# Side-chain substitutions in a minibinder for a DUF6876 protein

The target was a bacterial DUF6876 domain-containing protein, and the sequence used may represent a single domain of it. Its binding site combined aromatic rings, acidic side chains and the exposed backbone of a loop.

Target sequence: MSDLLPIASRNQYTDGVQYLAEHGEAYWLIDAIASWQTDPRVSQDAMLQQFQFWTLTVNDDHSARLVCERDEGNVALTQDIPFTDFPLKRVKLYFQNGVVLLPSEY

Starting minibinder, 82 residues: MSKKEVLNMAIKIARKHKEYMKQNPKEAEKVYDEFEAAMNELEQKLKGRISPKLFNEFLALFAVMLGQMRSFMNHILFDLAQ

The predicted pose of the binder on its target:
Amino acid sequence: MSDLLPIASRNQYTDGVQYLAEHGEAYWLIDAIASWQTDPRVSQDAMLQQFQFWTLTVNDDHSARLVCERDEGNVALTQDIPFTDFPLKRVKLYFQNGVVLLPSEY
Amino acid sequence: MSKKEVLNMAIKIARKHKEYMKQNPKEAEKVYDEFEAAMNELEQKLKGRISPKLFNEFLALFAVMLGQMRSFMNHILFDLAQ
């Protein structure tokens, strides 16, 4: 855990995403998306540099899976999350131009 | 002791400390340290009393919850610096 990125910078997400993070106590999710941006699997992928589809799916046992897609059905990476108390079973977020945003904000 | 029982014990600790941190933002770093200490105490109570497989799963859970609590703390500290 040596990578201490700026957490929840207001310049890195929209007002809608801020509302989601505050009410779901989910700034960790924004931080997780941001932390992937320097990984070569993301930084060296031409499609992901233009637009990223992020989906968090929460299981009944409080485990979750975070998936990044280049396009619907085109999975680029997955991250297994042993625990979250995120209140929704599924949420979609987009990442474009350094900003995390809701699909409704696109 | 079951996986669900271990998870519930850890969740209770995390929720207690998140709530305390929200109510006491100037003490966020102290509350974070108290959370880690409470989780270390839970680790010691589980060690040797649950299967090695479940214990390793708990260690992964602990690491994730610690990172999530740190993200929460850093948000609170950022807001205080405004």

At the start, binder helix 1 lay against target His62, Phe83, Glu25 and Asp85. Binder helix 3 ran from target Pro82 and Phe83 to a helical patch formed by Tyr27, Trp28 and Asp31.

However plausible they look, all the structures and binding effects here were computed, not measured. Each variant was compared with its parent, the best design up to that point, and every substitution was in the binder.

1. According to the model, p.Ala81Lys likely had no effect on binding. Neither alanine nor lysine kept in contact with the target from this end of helix 3. Binder Leu7 lost its packing against target Phe83, as did binder Phe72 against target Glu25, at no evident cost. The parent was kept.

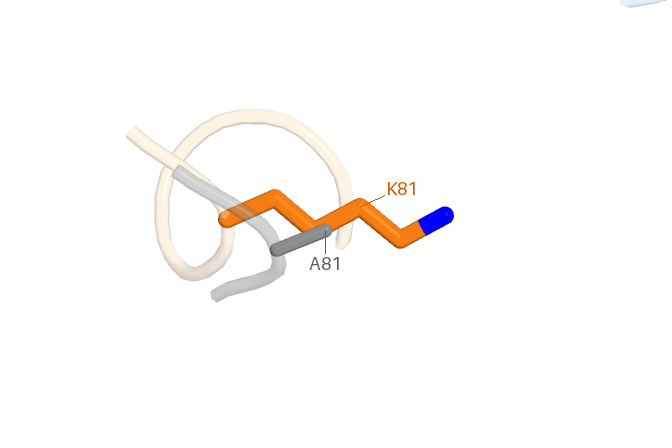
Close-up of p.Ala81Lys, with the old side chain gray and the new one orange; target residues, blue in close-ups, are too distant to appear here. Throughout, dashed lines are the polar contacts of just the one model drawn; the discussion ignores those that don't recur across predictions.

2. With p.Gln68Gly, predicted binding dropped. The helix 3 glutamine had rested against target Trp28 and hydrogen-bonded to the backbone of target Phe83. Glycine has no side chain for either job and tends to destabilize helices, which may explain why the variant could not be placed reliably. It was set aside.

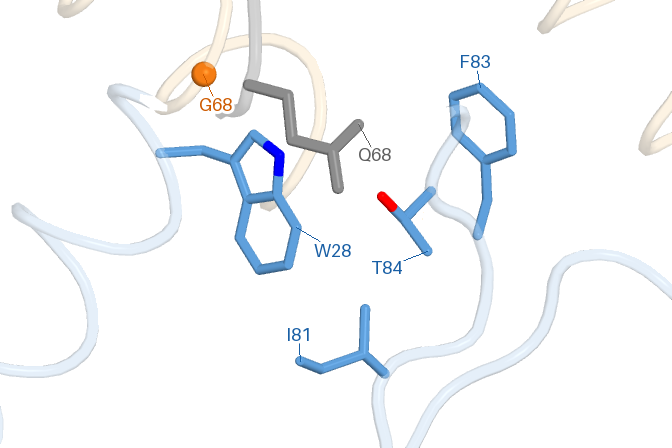
Binder p.Gln68Gly with target Trp28, Ile81, Phe83 and Thr84.

3. The predicted change in binding for p.Ile11Phe was a decrease. The helix 1 isoleucine had nestled against target His62 and Phe83. A larger, rigid ring may not have fitted there, although the variant's pose was too uncertain to confirm this. Isoleucine stayed.

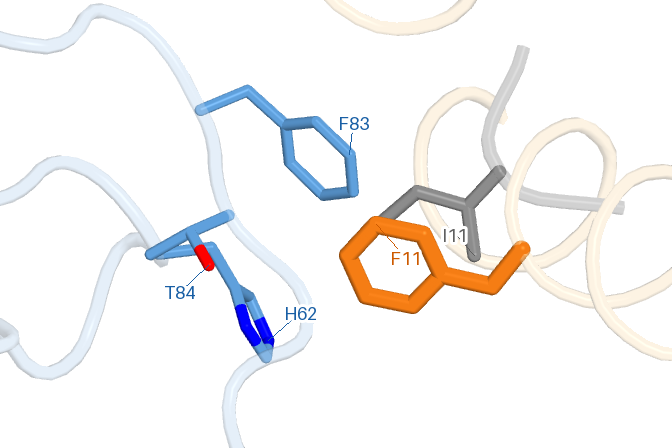
Binder p.Ile11Phe beside target His62, Phe83 and Thr84.

4. Judged against the parent, the p.Ser71Tyr variant's modelled hold on the target was looser. In helix 3, serine had touched target Tyr27 and Trp28 while hydrogen-bonding to target Asp31. Tyrosine carries its hydroxyl much farther out and was perhaps too bulky. No dependable pose emerged, and serine was retained.

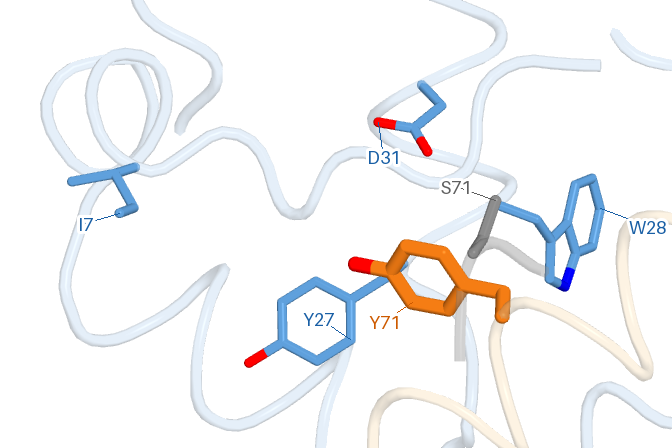
Binder p.Ser71Tyr with target Ile7, Tyr27, Trp28 and Asp31.

5. With p.Gly67Asp and p.Gln82Glu in place, the binder roughly matched the parent in predicted binding. Neither position, in helix 3 and at the chain's end respectively, engaged the target consistently before or after. Binder Ser71 gained a hydrogen bond to the backbone of target Trp28, but the pair was not carried forward.

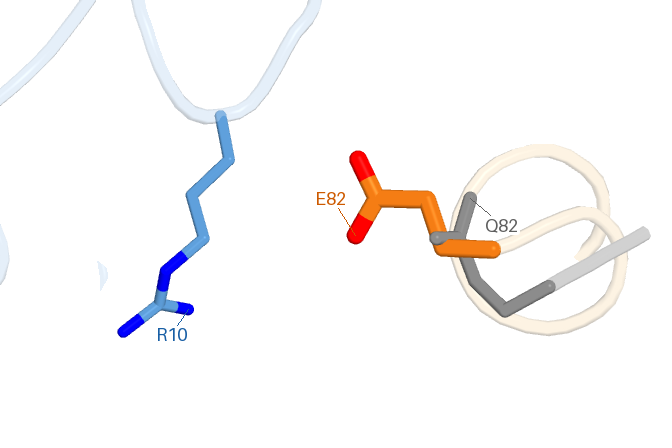
Binder p.Gln82Glu with target Arg10.

6. The predicted effect of p.Lys18Thr was weaker binding. The helix 1 lysine had formed salt bridges with target Glu25 and Asp85, which a short, neutral threonine presumably could not replace. The variant's placement was uncertain, and the parent stood.

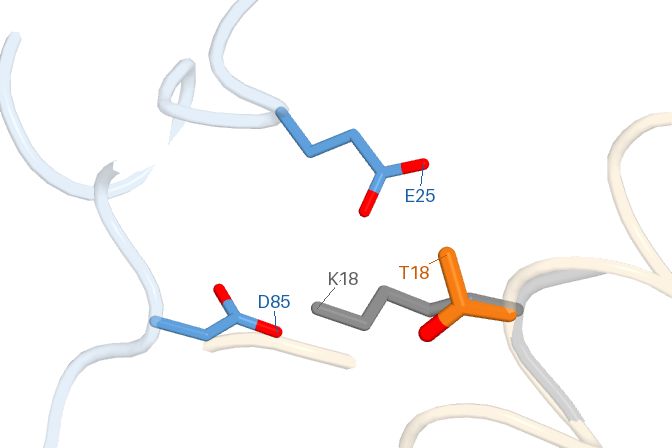
Binder p.Lys18Thr, laid onto the parent's pose, with target Glu25 and Asp85.

7. According to the model, p.Leu7Arg likely enhanced binding by a wide margin. Leucine in helix 1 had packed against target His62 and Phe83, whereas arginine hydrogen-bonded to the backbone of target Asp61 and Pro82. Its long side chain ends in hydrogen-bond donors, which probably suited these exposed carbonyls. The pose also shifted: binder Leu61 met target Pro82, and binder Ile11 left target His62. This variant became the parent.

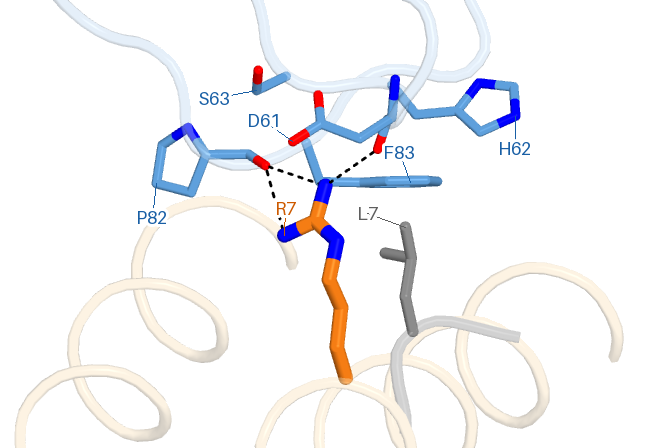
Binder p.Leu7Arg among target Asp61, His62, Ser63, Pro82 and Phe83.

8. With p.Ile11Phe, now on the Arg7 parent, predicted binding dropped sharply. Isoleucine had still been leaning on target Phe83, and phenylalanine gave no trustworthy pose. A loss on both parents suggested that shape mattered here as well as hydrophobicity. Isoleucine stayed again.

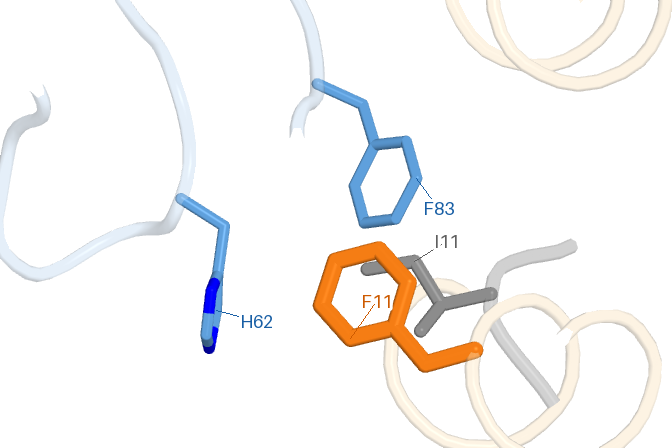
Binder p.Ile11Phe with target His62 and Phe83.

9. For p.Ser71Asn, the computed change in binding was a large decrease. Serine had contacted target Trp28 and hydrogen-bonded to target Asp31, while the variant could not be positioned reliably and was dropped. Asparagine and tyrosine can both hydrogen-bond but are larger than serine, so space was a plausible limit.

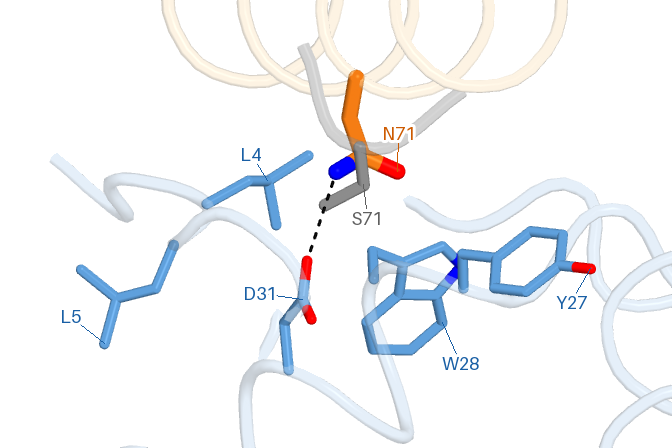
Binder p.Ser71Asn with target Leu4, Leu5, Tyr27, Trp28 and Asp31.

10. Compared with the parent, the p.Ala14Phe variant had a firmer predicted hold. Alanine in helix 1 had made no lasting contact, but phenylalanine reached target Phe83. Bringing the rings together probably buried more nonpolar surface. The substitution joined binder Arg7 in the new parent.

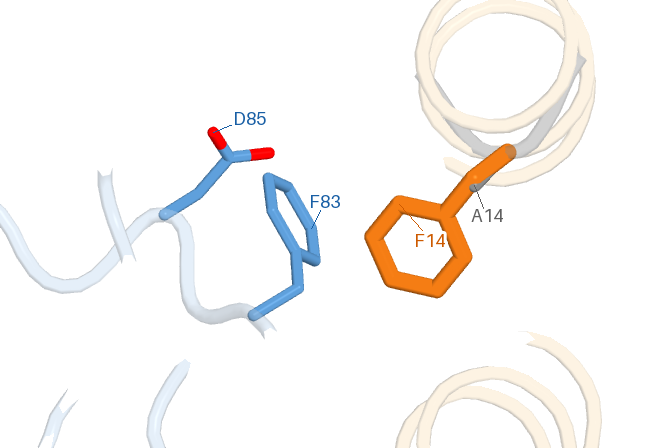
Binder p.Ala14Phe beside target Phe83 and Asp85.

11. With p.Lys18Arg and p.Val64Asn in place, the binder outperformed the parent in predicted binding. In helix 1, arginine preserved lysine's salt bridges to target Glu25 and Asp85, and packed against both instead of Glu25 alone. In helix 3, asparagine kept valine's contact with target Pro82 and added a hydrogen bond to the backbone of target Phe83. Either or both could have helped, and they went forward together.

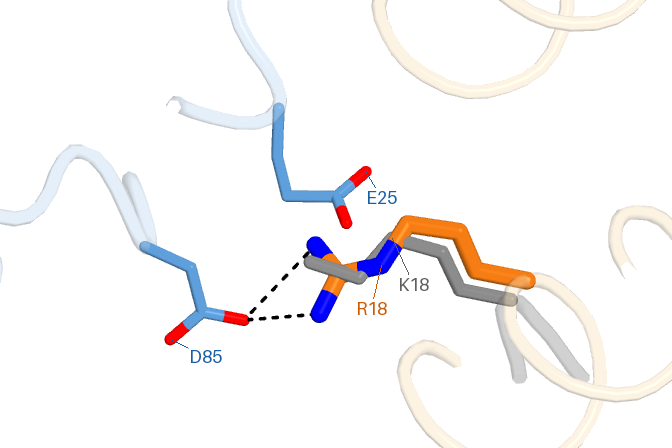
Binder p.Lys18Arg with target Glu25 and Asp85.

12. The expected effect of p.Gly67Phe with p.Asn74Phe was much weaker binding. In binder helix 3, Gly67 had made no persistent contact and Asn74 had only grazed target Leu4 and Leu5. The rings may have crowded this edge of the interface, but the pose was unreliable and neither substitution was tested alone. Both were discarded.

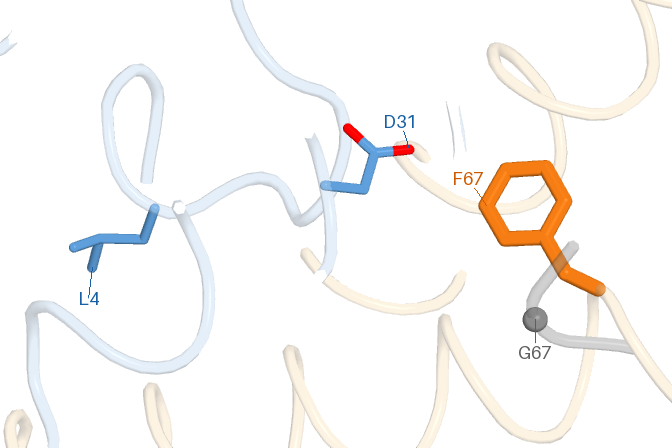
Binder p.Gly67Phe with target Leu4 and Asp31.

13. The model indicated that p.His75Tyr likely left binding about the same. Histidine in helix 3 had both packed against and hydrogen-bonded to target Tyr27. Tyrosine kept that packing but bonded instead to target Glu22, which it also lay against. The exchange appeared roughly even, and histidine remained.

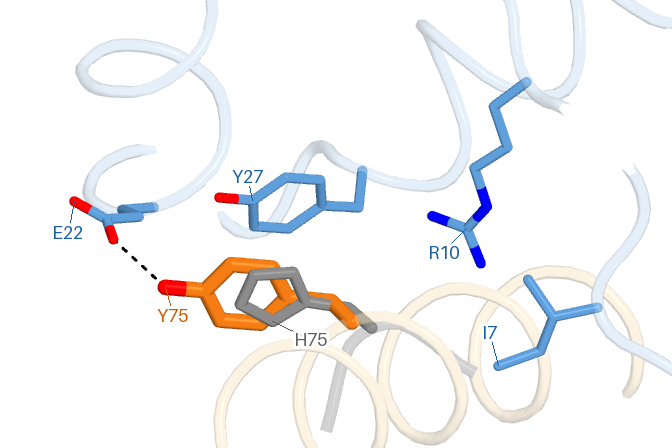
Binder p.His75Tyr with target Ile7, Arg10, Glu22 and Tyr27.

14. Given p.Arg15His, predicted binding stayed about level. The salt bridge from this helix 1 position to target Asp85 became a hydrogen bond, and binder Arg18 stopped packing against that aspartate. A polar partner seemed able to stand in for a charged one here. The parent was unchanged.

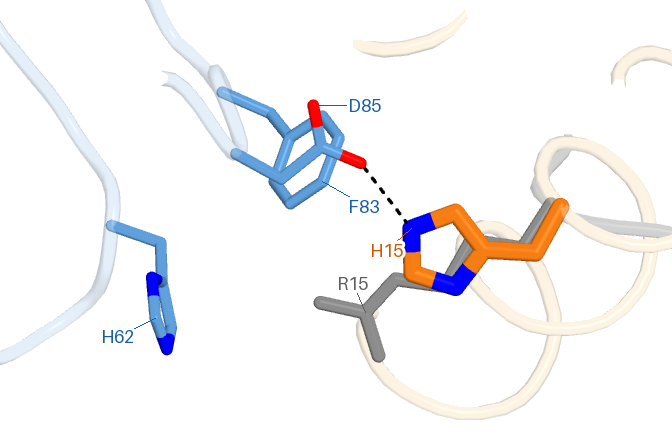
Binder p.Arg15His with target His62, Phe83 and Asp85.

15. For p.Arg15Thr together with p.Gln68Met, the predicted change in binding was a steep decrease. Threonine lost the salt bridge to target Asp85. Methionine lay against target Trp28, Phe83 and Thr84 but lacked glutamine's hydrogen bond to the Phe83 backbone. Binder Arg18 and Leu61 also lost packing against target Asp85 and Phe83 respectively, though binder Ser71 gained a bond to the target Trp28 backbone. The missing polar contacts may have outweighed the gains, but neither substitution could be blamed alone, and neither was kept.

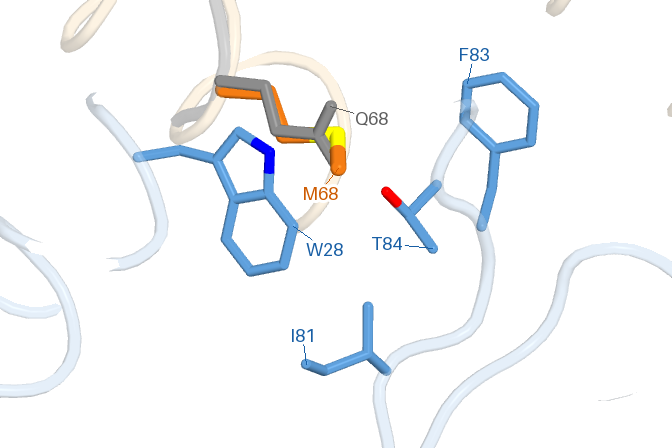
Binder p.Gln68Met with target Trp28, Ile81, Phe83 and Thr84.

16. Relative to the parent, the p.Arg15Asp variant's modelled hold was far looser. A negative charge now sat close to target Asp85, where the salt bridge had been, making repulsion a likely cause. Binder Arg18 also lost its salt bridge to target Glu25 and its packing against target Asp85. Arginine was retained.

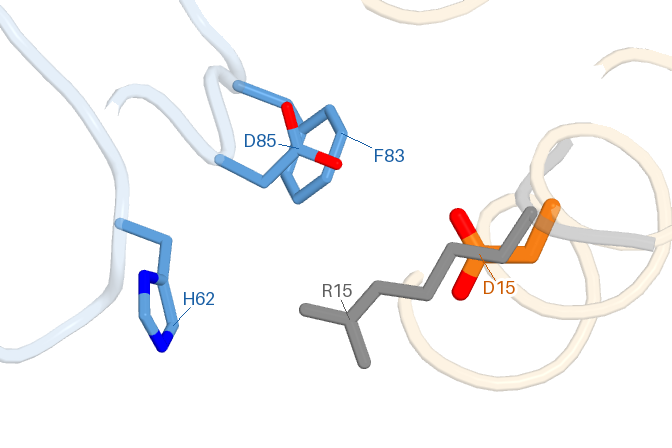
Binder p.Arg15Asp beside target His62, Phe83 and Asp85.

17. Carrying p.Ala38Glu and p.Gly67Glu, the binder was predicted to bind about as well as the parent. These positions, in helices 2 and 3, had no stable target contact before or after, which probably explained the tolerance. Binder Ser71 added packing against target Asp31, but the parent stood.

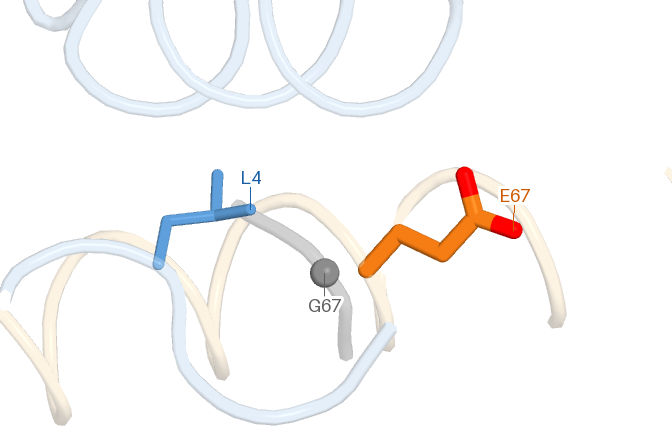
Binder p.Gly67Glu with target Leu4.

18. With p.His75Gln, binding was expected to be neither stronger nor weaker. Glutamine stayed against target Tyr27 while the hydrogen bond moved from that residue to target Tyr13. As with tyrosine, switching partners apparently cost little. The substitution was not adopted.

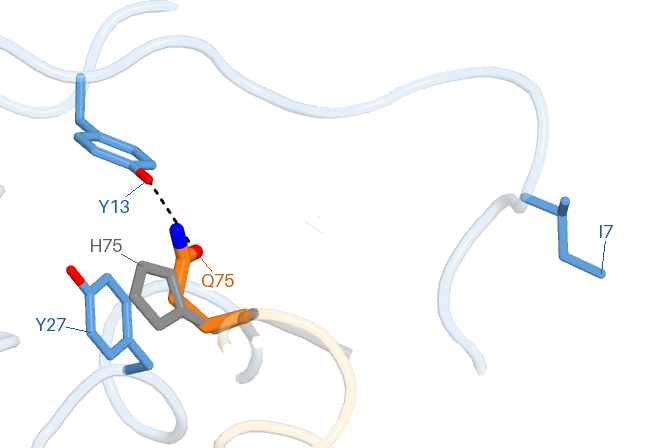
Binder p.His75Gln with target Ile7, Tyr13 and Tyr27.

The best design overall was variant 11, which combined p.Leu7Arg, p.Ala14Phe, p.Lys18Arg and p.Val64Asn. Its predicted binding was far better than that of the starting design, and its interface was modelled with confidence.

Final sequence: MSKKEVRNMAIKIFRKHREYMKQNPKEAEKVYDEFEAAMNELEQKLKGRISPKLFNEFLALFANMLGQMRSFMNHILFDLAQ

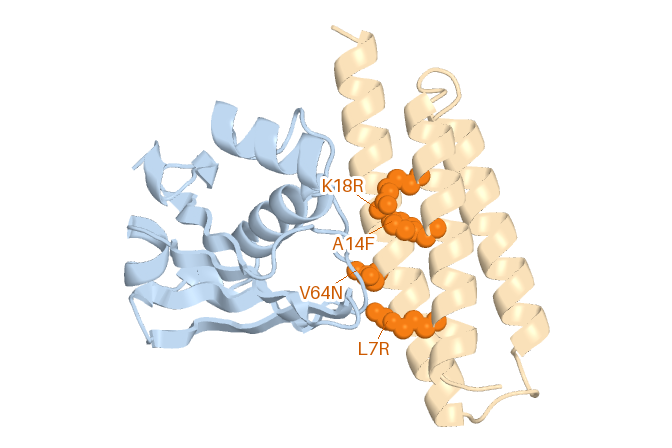
The whole final complex, with the target pale blue, the binder pale orange and side chains that differ from the start as orange spheres.

Against this target, the predictions favored nonpolar packing around its Phe83, supported by hydrogen bonds to the nearby backbone. Binder Ile11, Phe14, Leu61 and Met65 supplied the packing, while Arg7, Asn64 and Gln68 supplied the bonds. Target Glu25 and Asp85 were well matched by the positive charges of binder Arg15, Arg18 and Lys22, although histidine also served at position 15. The advantage of binder Arg18 and Asn64 was seen only as a pair. Along helix 3, the predictions preferred a small hydrogen-bonding serine at position 71, facing target Trp28 and Asp31, and accepted histidine, tyrosine or glutamine at 75, against target Tyr27.

In the binder, the predictions argued against phenylalanine at 11, aspartate at 15, threonine at 18, glycine at 68, and asparagine or tyrosine at 71. They also disfavored Thr15 combined with Met68, and paired phenylalanines at 67 and 74. Adding charges at positions that did not contact the target made little predicted difference.